# Mutating an antibody against a Nocardia CENP-V/GFA protein

The target is a CENP-V/GFA domain-containing protein from Nocardia.

Target sequence: MNGGCLCGNIRFSASGEPDFPHLCSCAHCQRLSGAPVMSWVSFPEEGFVWTGPGGEPTWFETFPQICRGFCAKCGSSVASKGDETGLIGVTITALDDHAGLVPVKQSFAHNAVPWLAPLG

Starting antibody Fv, with the heavy and light chains each numbered sequentially: VH: EVQLVESGAEVKKPGSSVKVSCKASGYTYKYARSHWVRQAPGQGLEWMGGISYVRGKAYYAQKFQGRVTITADESTSTAYMELSSLRSEDTAVYYCARRERYYWFALDVWGQGTTVTVSS VL: QSALTQPASVSGSLGQSVTISCTGTSSDPFLFEFVSWYQQHPGKAPNLMIYEAERAPGVSNRFSGSKSGNTASLTISGLQAEDEADYYCSSPISRSAFVFGGGTKLTVL

Every structure and binding outcome described here is a computational prediction, not a measurement.

## Heavy Trp104Tyr

Would heavy Trp104Tyr, in CDR-H3, make a stronger or a weaker predicted binder? Neither; it seems equivalent.

The tryptophan only grazes target Phe20 and His22. Tyrosine hydrogen-bonds to target His22 and rests against His22, Ser107 and Phe108, while heavy Tyr59 picks up target Gln65. These extra contacts bring no clear advantage, so the starting sequence remains the working design.

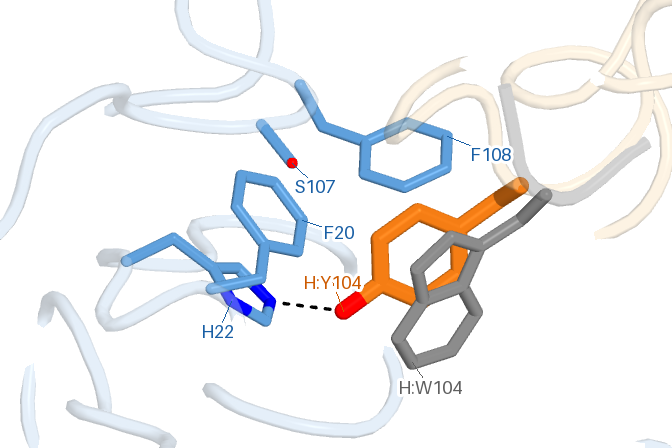
Heavy Trp104Tyr, with the old side chain in gray, the new one in orange, and target Phe20, His22, Ser107 and Phe108 in blue. Dashes in these pictures mark polar contacts in a single prediction; only those that persist from model to model count as bonds in the text.

## Heavy Tyr31Thr

Is it true that heavy Tyr31Thr, in CDR-H1, weakens predicted binding? It is; the candidate is modelled as weaker.

Tyrosine lies against target Leu87, whereas threonine makes no lasting contact. Heavy Arg55 also loses target Gly86, and heavy Tyr102 loses target Lys105. A broad ring suits a hydrophobic leucine, and threonine is probably too short to replace it. Tyrosine stays.

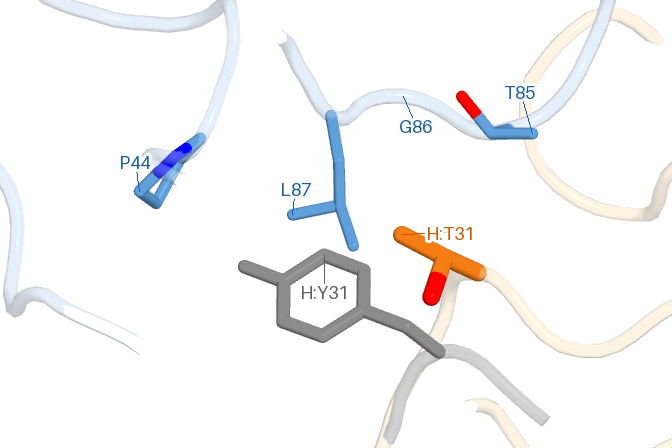
Heavy Tyr31Thr beside target Pro44, Thr85, Gly86 and Leu87.

## Heavy Ala32Arg

Would ordering heavy Ala32Arg be expected to give you a better binder than you have now? No, the prediction is for an equivalent one.

Neither side chain at this CDR-H1 position holds a contact with the target, although CDR-H3 contacts rearrange. Heavy Trp104 takes over target Phe63 and Ile66 from heavy Phe105, and heavy Tyr103 reaches target Lys105. Light Phe30 meanwhile leaves target Ala27. The exchanges appear to balance, and the mutation is set aside.

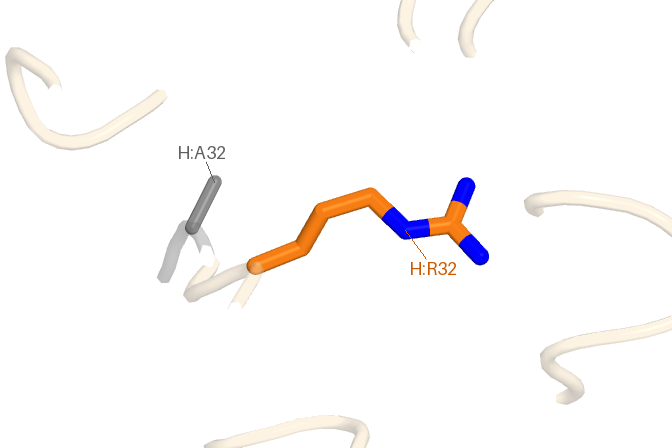
Heavy Ala32Arg, with no target residue near enough to be drawn.

## Heavy Tyr102Pro

Should we expect stronger or weaker binding from heavy Tyr102Pro, in CDR-H3? Stronger, according to the prediction.

Proline touches target Phe20 and Lys105, just as tyrosine does. The difference lies nearby: heavy Trp104 now settles against target Phe20 and His22 and hydrogen-bonds to Ser107, though heavy Phe105 gives up target Phe63. Proline restricts the backbone, so it may hold the loop in a shape that presents the tryptophan well. The mutation joins the working design.

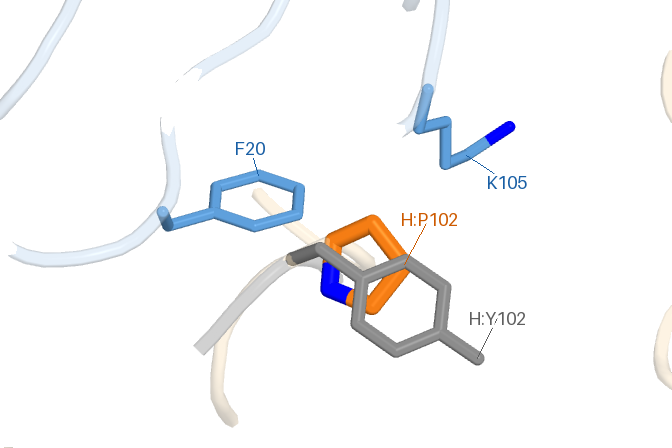
Heavy Tyr102Pro with target Phe20 and Lys105.

## Light Ile93Thr

True or false: does light Ile93Thr, in CDR-L3, make a weaker predicted binder? True, and it is computed to be far weaker.

Isoleucine merely brushes target Phe63 and Pro64, and threonine keeps no stable contact. Yet the antibody shifts on the target. Light Phe30 gains target Phe63, but heavy Tyr29 and Arg101 both lose contacts with target Asp19, and the arginine also leaves target Phe20. Isoleucine may support the loop arrangement in a way that the smaller, more polar threonine cannot, and it is retained.

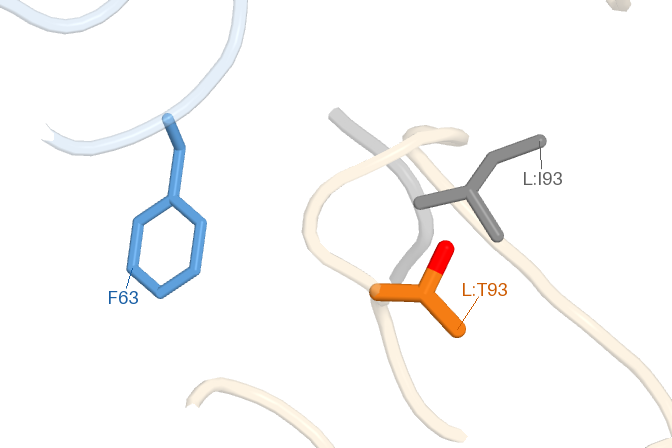
Light Ile93Thr near target Phe63.

## Heavy Arg33Met

Would choosing heavy Arg33Met, in CDR-H1, give you a better predicted binder? No, a comparable one.

Arginine skims target Asp83, Glu84 and Thr85, while methionine leans on Glu84. Heavy Arg55 trades its packing against target Glu84 and Gly86 for contacts with Asp83, including a salt bridge, and heavy Lys57 loses target Glu84. The charge at heavy position 33 seems dispensable when a long side chain remains. The working design is unchanged.

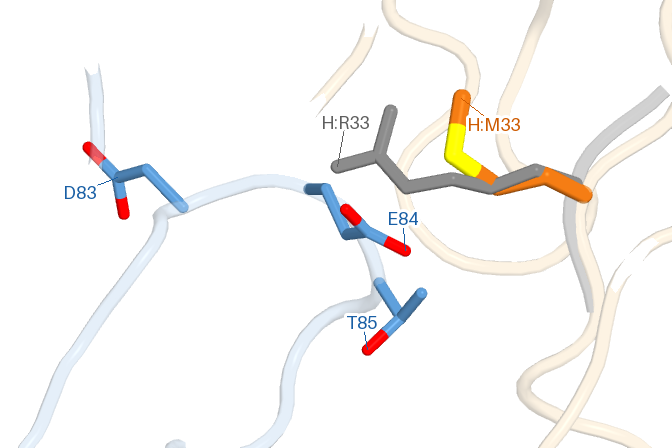
Heavy Arg33Met alongside target Asp83, Glu84 and Thr85.

## Heavy Lys57Glu

Is heavy Lys57Glu, in CDR-H2, predicted to be a stronger or a weaker candidate? Weaker, it seems.

Lysine rests against target Glu84, but glutamate finds no steady partner. Heavy Tyr31 and Ser52 gain contacts around target Thr85, while heavy Tyr29, heavy Arg55 and light Ser94 each lose one. The likely problem is repulsion from a negative charge placed near target Asp83 and Glu84. Lysine stays.

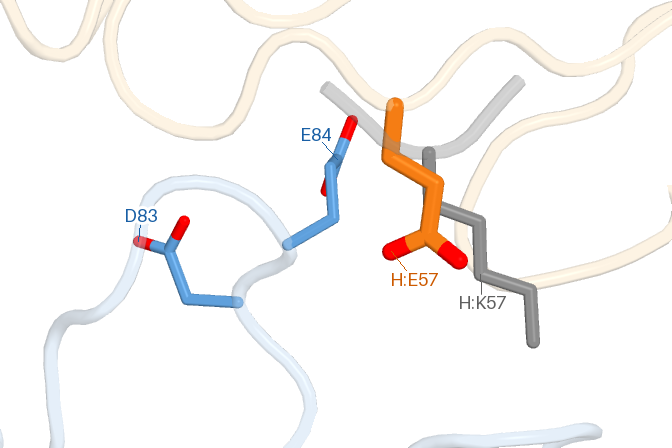
Heavy Lys57Glu with target Asp83 and Glu84.

## Heavy Arg101Lys

Is it true that heavy Arg101Lys, in CDR-H3, lowers predicted affinity? Yes, the modelled binding is weaker.

Arginine forms a salt bridge with target Asp19 and lies against Phe20. Lysine has the same charge but keeps neither contact. Heavy Trp104 also loses target His22 and Ser107, and light Tyr51 loses a hydrogen bond to target Lys105. Arginine's longer reach and flat guanidinium group probably let it serve an acid and an aromatic ring together, and it keeps its place.

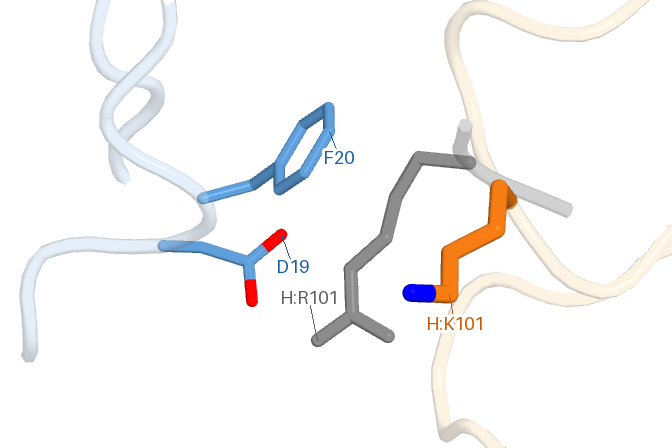
Heavy Arg101Lys beside target Asp19 and Phe20.

## Light Glu52Met

Would ordering light Glu52Met, in CDR-L2, get you a better predicted binder? No, a far worse one.

Glutamate sits against target Phe108. Methionine keeps that contact and adds target His110, while light Glu33 loses its hydrogen bond to target Asn111. These small changes do not explain so large a drop, though the missing negative charge may matter. The mutation is not carried forward.

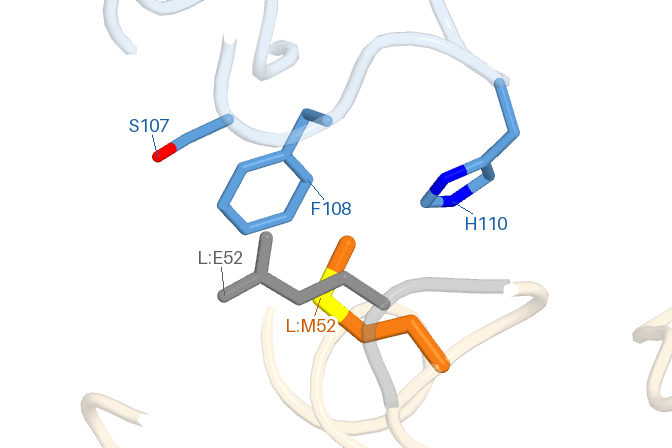
Light Glu52Met with target Ser107, Phe108 and His110.

## Light Phe30Glu

Would light Phe30Glu, in CDR-L1, strengthen or weaken computed binding? Neither; it looks about the same.

Phenylalanine covers target Ala27, His28 and Arg31, whereas glutamate reaches only Ala27. Light Glu33 loses its packing against that alanine, and heavy Tyr59 gains a hydrogen bond to target Gln65. The ring's contacts appear replaceable in this setting, but with no gain the working design keeps phenylalanine.

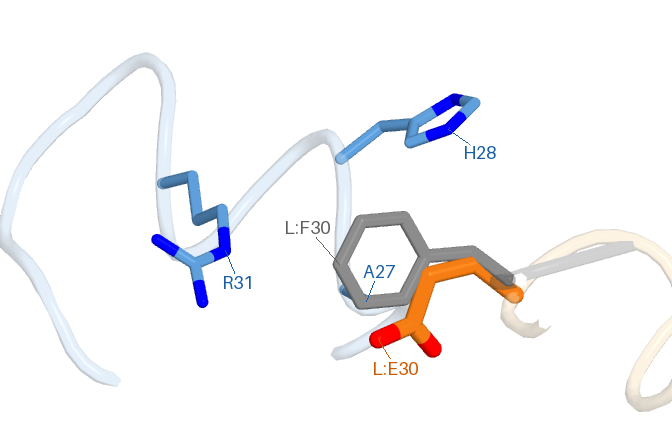
Light Phe30Glu near target Ala27, His28 and Arg31.

## Heavy Arg33Asn

True or false: is heavy Arg33Asn, in CDR-H1, expected to weaken binding? True, the prediction is weaker.

Asparagine has no steady contact where arginine skims target Asp83, Glu84 and Thr85. Packing also disappears between heavy Lys57 and target Glu84, light Phe30 and target Arg31, and light Glu33 and target Ala27. Since uncharged methionine is tolerated here, lost length is a likelier cause than lost charge. Arginine remains.

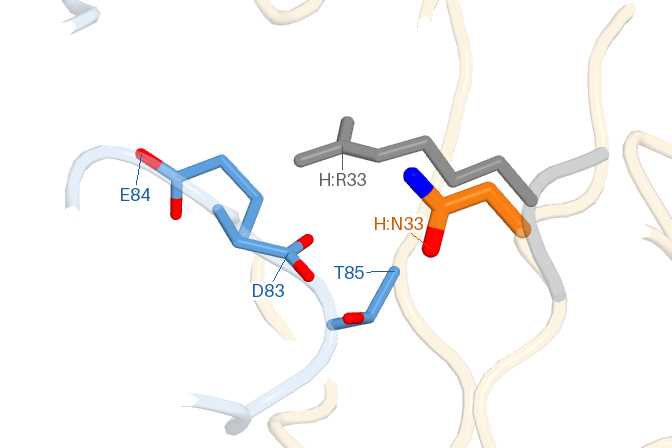
Heavy Arg33Asn beside target Asp83, Glu84 and Thr85.

## Light Phe34Ala

Would picking light Phe34Ala, in CDR-L1, be expected to give you a better binder? Yes, it is predicted to bind better.

Phenylalanine presses on target His28 and Phe108, while alanine hardly reaches Phe108. Other rings take up new contacts: heavy Phe105 meets target Phe108, and light Phe30 exchanges target Ala27 and Arg31 for Cys26 and Phe63. Removing bulk plausibly gives these side chains room to fit more closely. The mutation enters the working design.

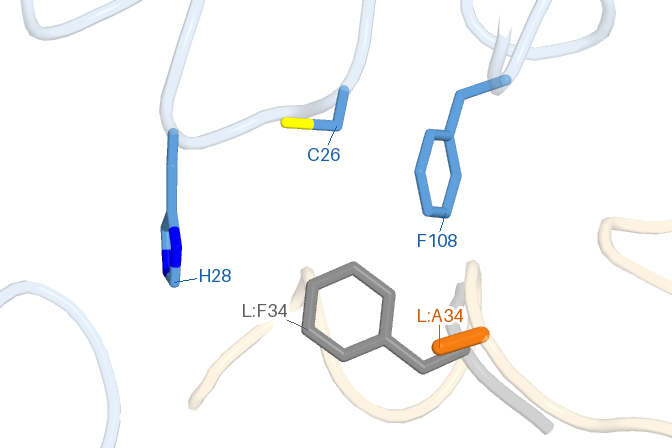
Light Phe34Ala with target Cys26, His28 and Phe108.

## Heavy Trp104Asp

Does heavy Trp104Asp, in CDR-H3, make a stronger or a weaker predicted binder? Weaker, it seems.

In the working design, tryptophan lies against target Phe20 and His22 and hydrogen-bonds to Ser107. Aspartate keeps none of this. New salt bridges, from heavy Arg33 to target Glu84 and from heavy Lys57 to target Asp83, apparently fail to compensate. Together with the earlier tolerance of tyrosine, this suggests that the site prefers an aromatic ring. Tryptophan stays.

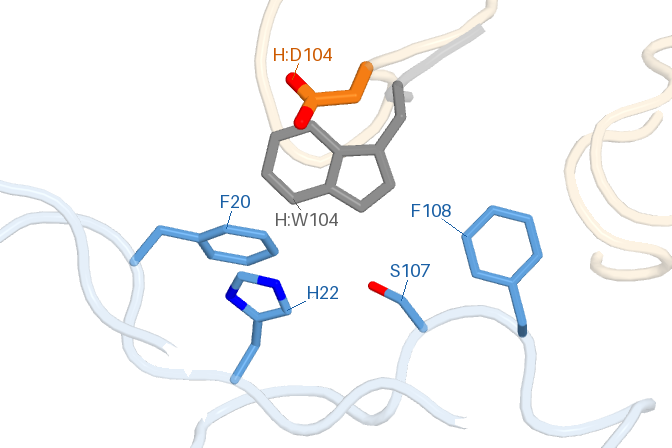
Heavy Trp104Asp among target Phe20, His22, Ser107 and Phe108.

## Heavy Arg55Lys

Is it true that heavy Arg55Lys, in CDR-H2, weakens predicted binding? No, the computed binding barely shifts.

Lysine preserves the salt bridge to target Glu45 and the packing against Glu84 and Gly86, losing only the salt bridge to Glu84. In contrast to heavy position 101, this site seems to accept either long, positive side chain. The working design keeps arginine.

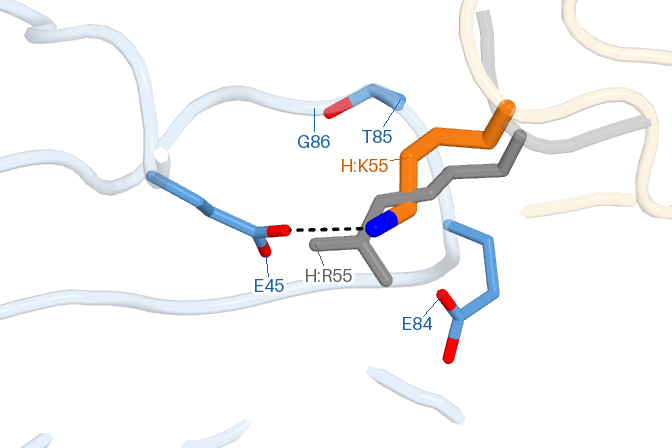
Heavy Arg55Lys with target Glu45, Glu84, Thr85 and Gly86.

## The resulting design

The best design overall carries heavy Tyr102Pro and light Phe34Ala. It is predicted to bind far better than the starting antibody, and its interface is modelled with confidence.

Final sequence: VH: EVQLVESGAEVKKPGSSVKVSCKASGYTYKYARSHWVRQAPGQGLEWMGGISYVRGKAYYAQKFQGRVTITADESTSTAYMELSSLRSEDTAVYYCARRERPYWFALDVWGQGTTVTVSS VL: QSALTQPASVSGSLGQSVTISCTGTSSDPFLFEAVSWYQQHPGKAPNLMIYEAERAPGVSNRFSGSKSGNTASLTISGLQAEDEADYYCSSPISRSAFVFGGGTKLTVL

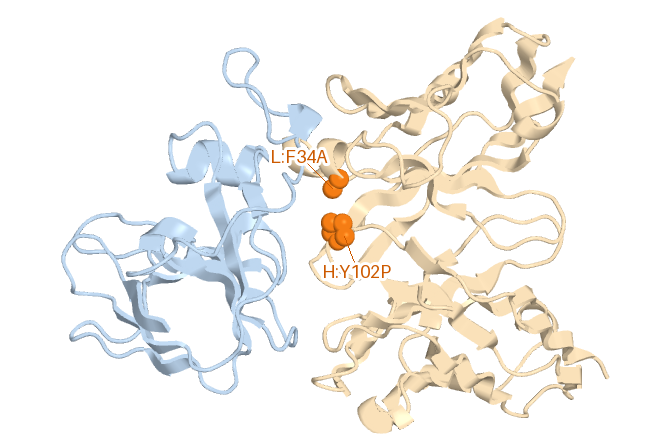
The whole final complex, with the target in pale blue, the antibody in pale orange, and the side chains that differ from the start as orange spheres.

## What this target wants from a binder

Around target Asp19, Phe20 and His22, the predictions favor arginine at heavy 101 for a salt bridge, proline at heavy 102, probably for loop shape, and an aromatic ring at heavy 104. Along target Asp83 to Leu87 and nearby Glu45, they favor tyrosine at heavy 31, a long side chain at heavy 33, and positive residues at heavy 55 and 57.

Near target Phe108, they favor glutamate at light 52 and a small residue at light 34, with light Phe30 and heavy Phe105 supplying aromatic packing. Light Pro92 and Ser94 to Ser96 contact the stretch from target Phe63 to Ile66, although no candidate tests them. Their neighbor, light Ile93, is worth preserving despite making little direct contact.

The predictions argue most strongly against threonine at light 93 and methionine at light 52. They also discourage acids at heavy 57 and 104, short polar residues at heavy 31 and 33, and lysine at heavy 101.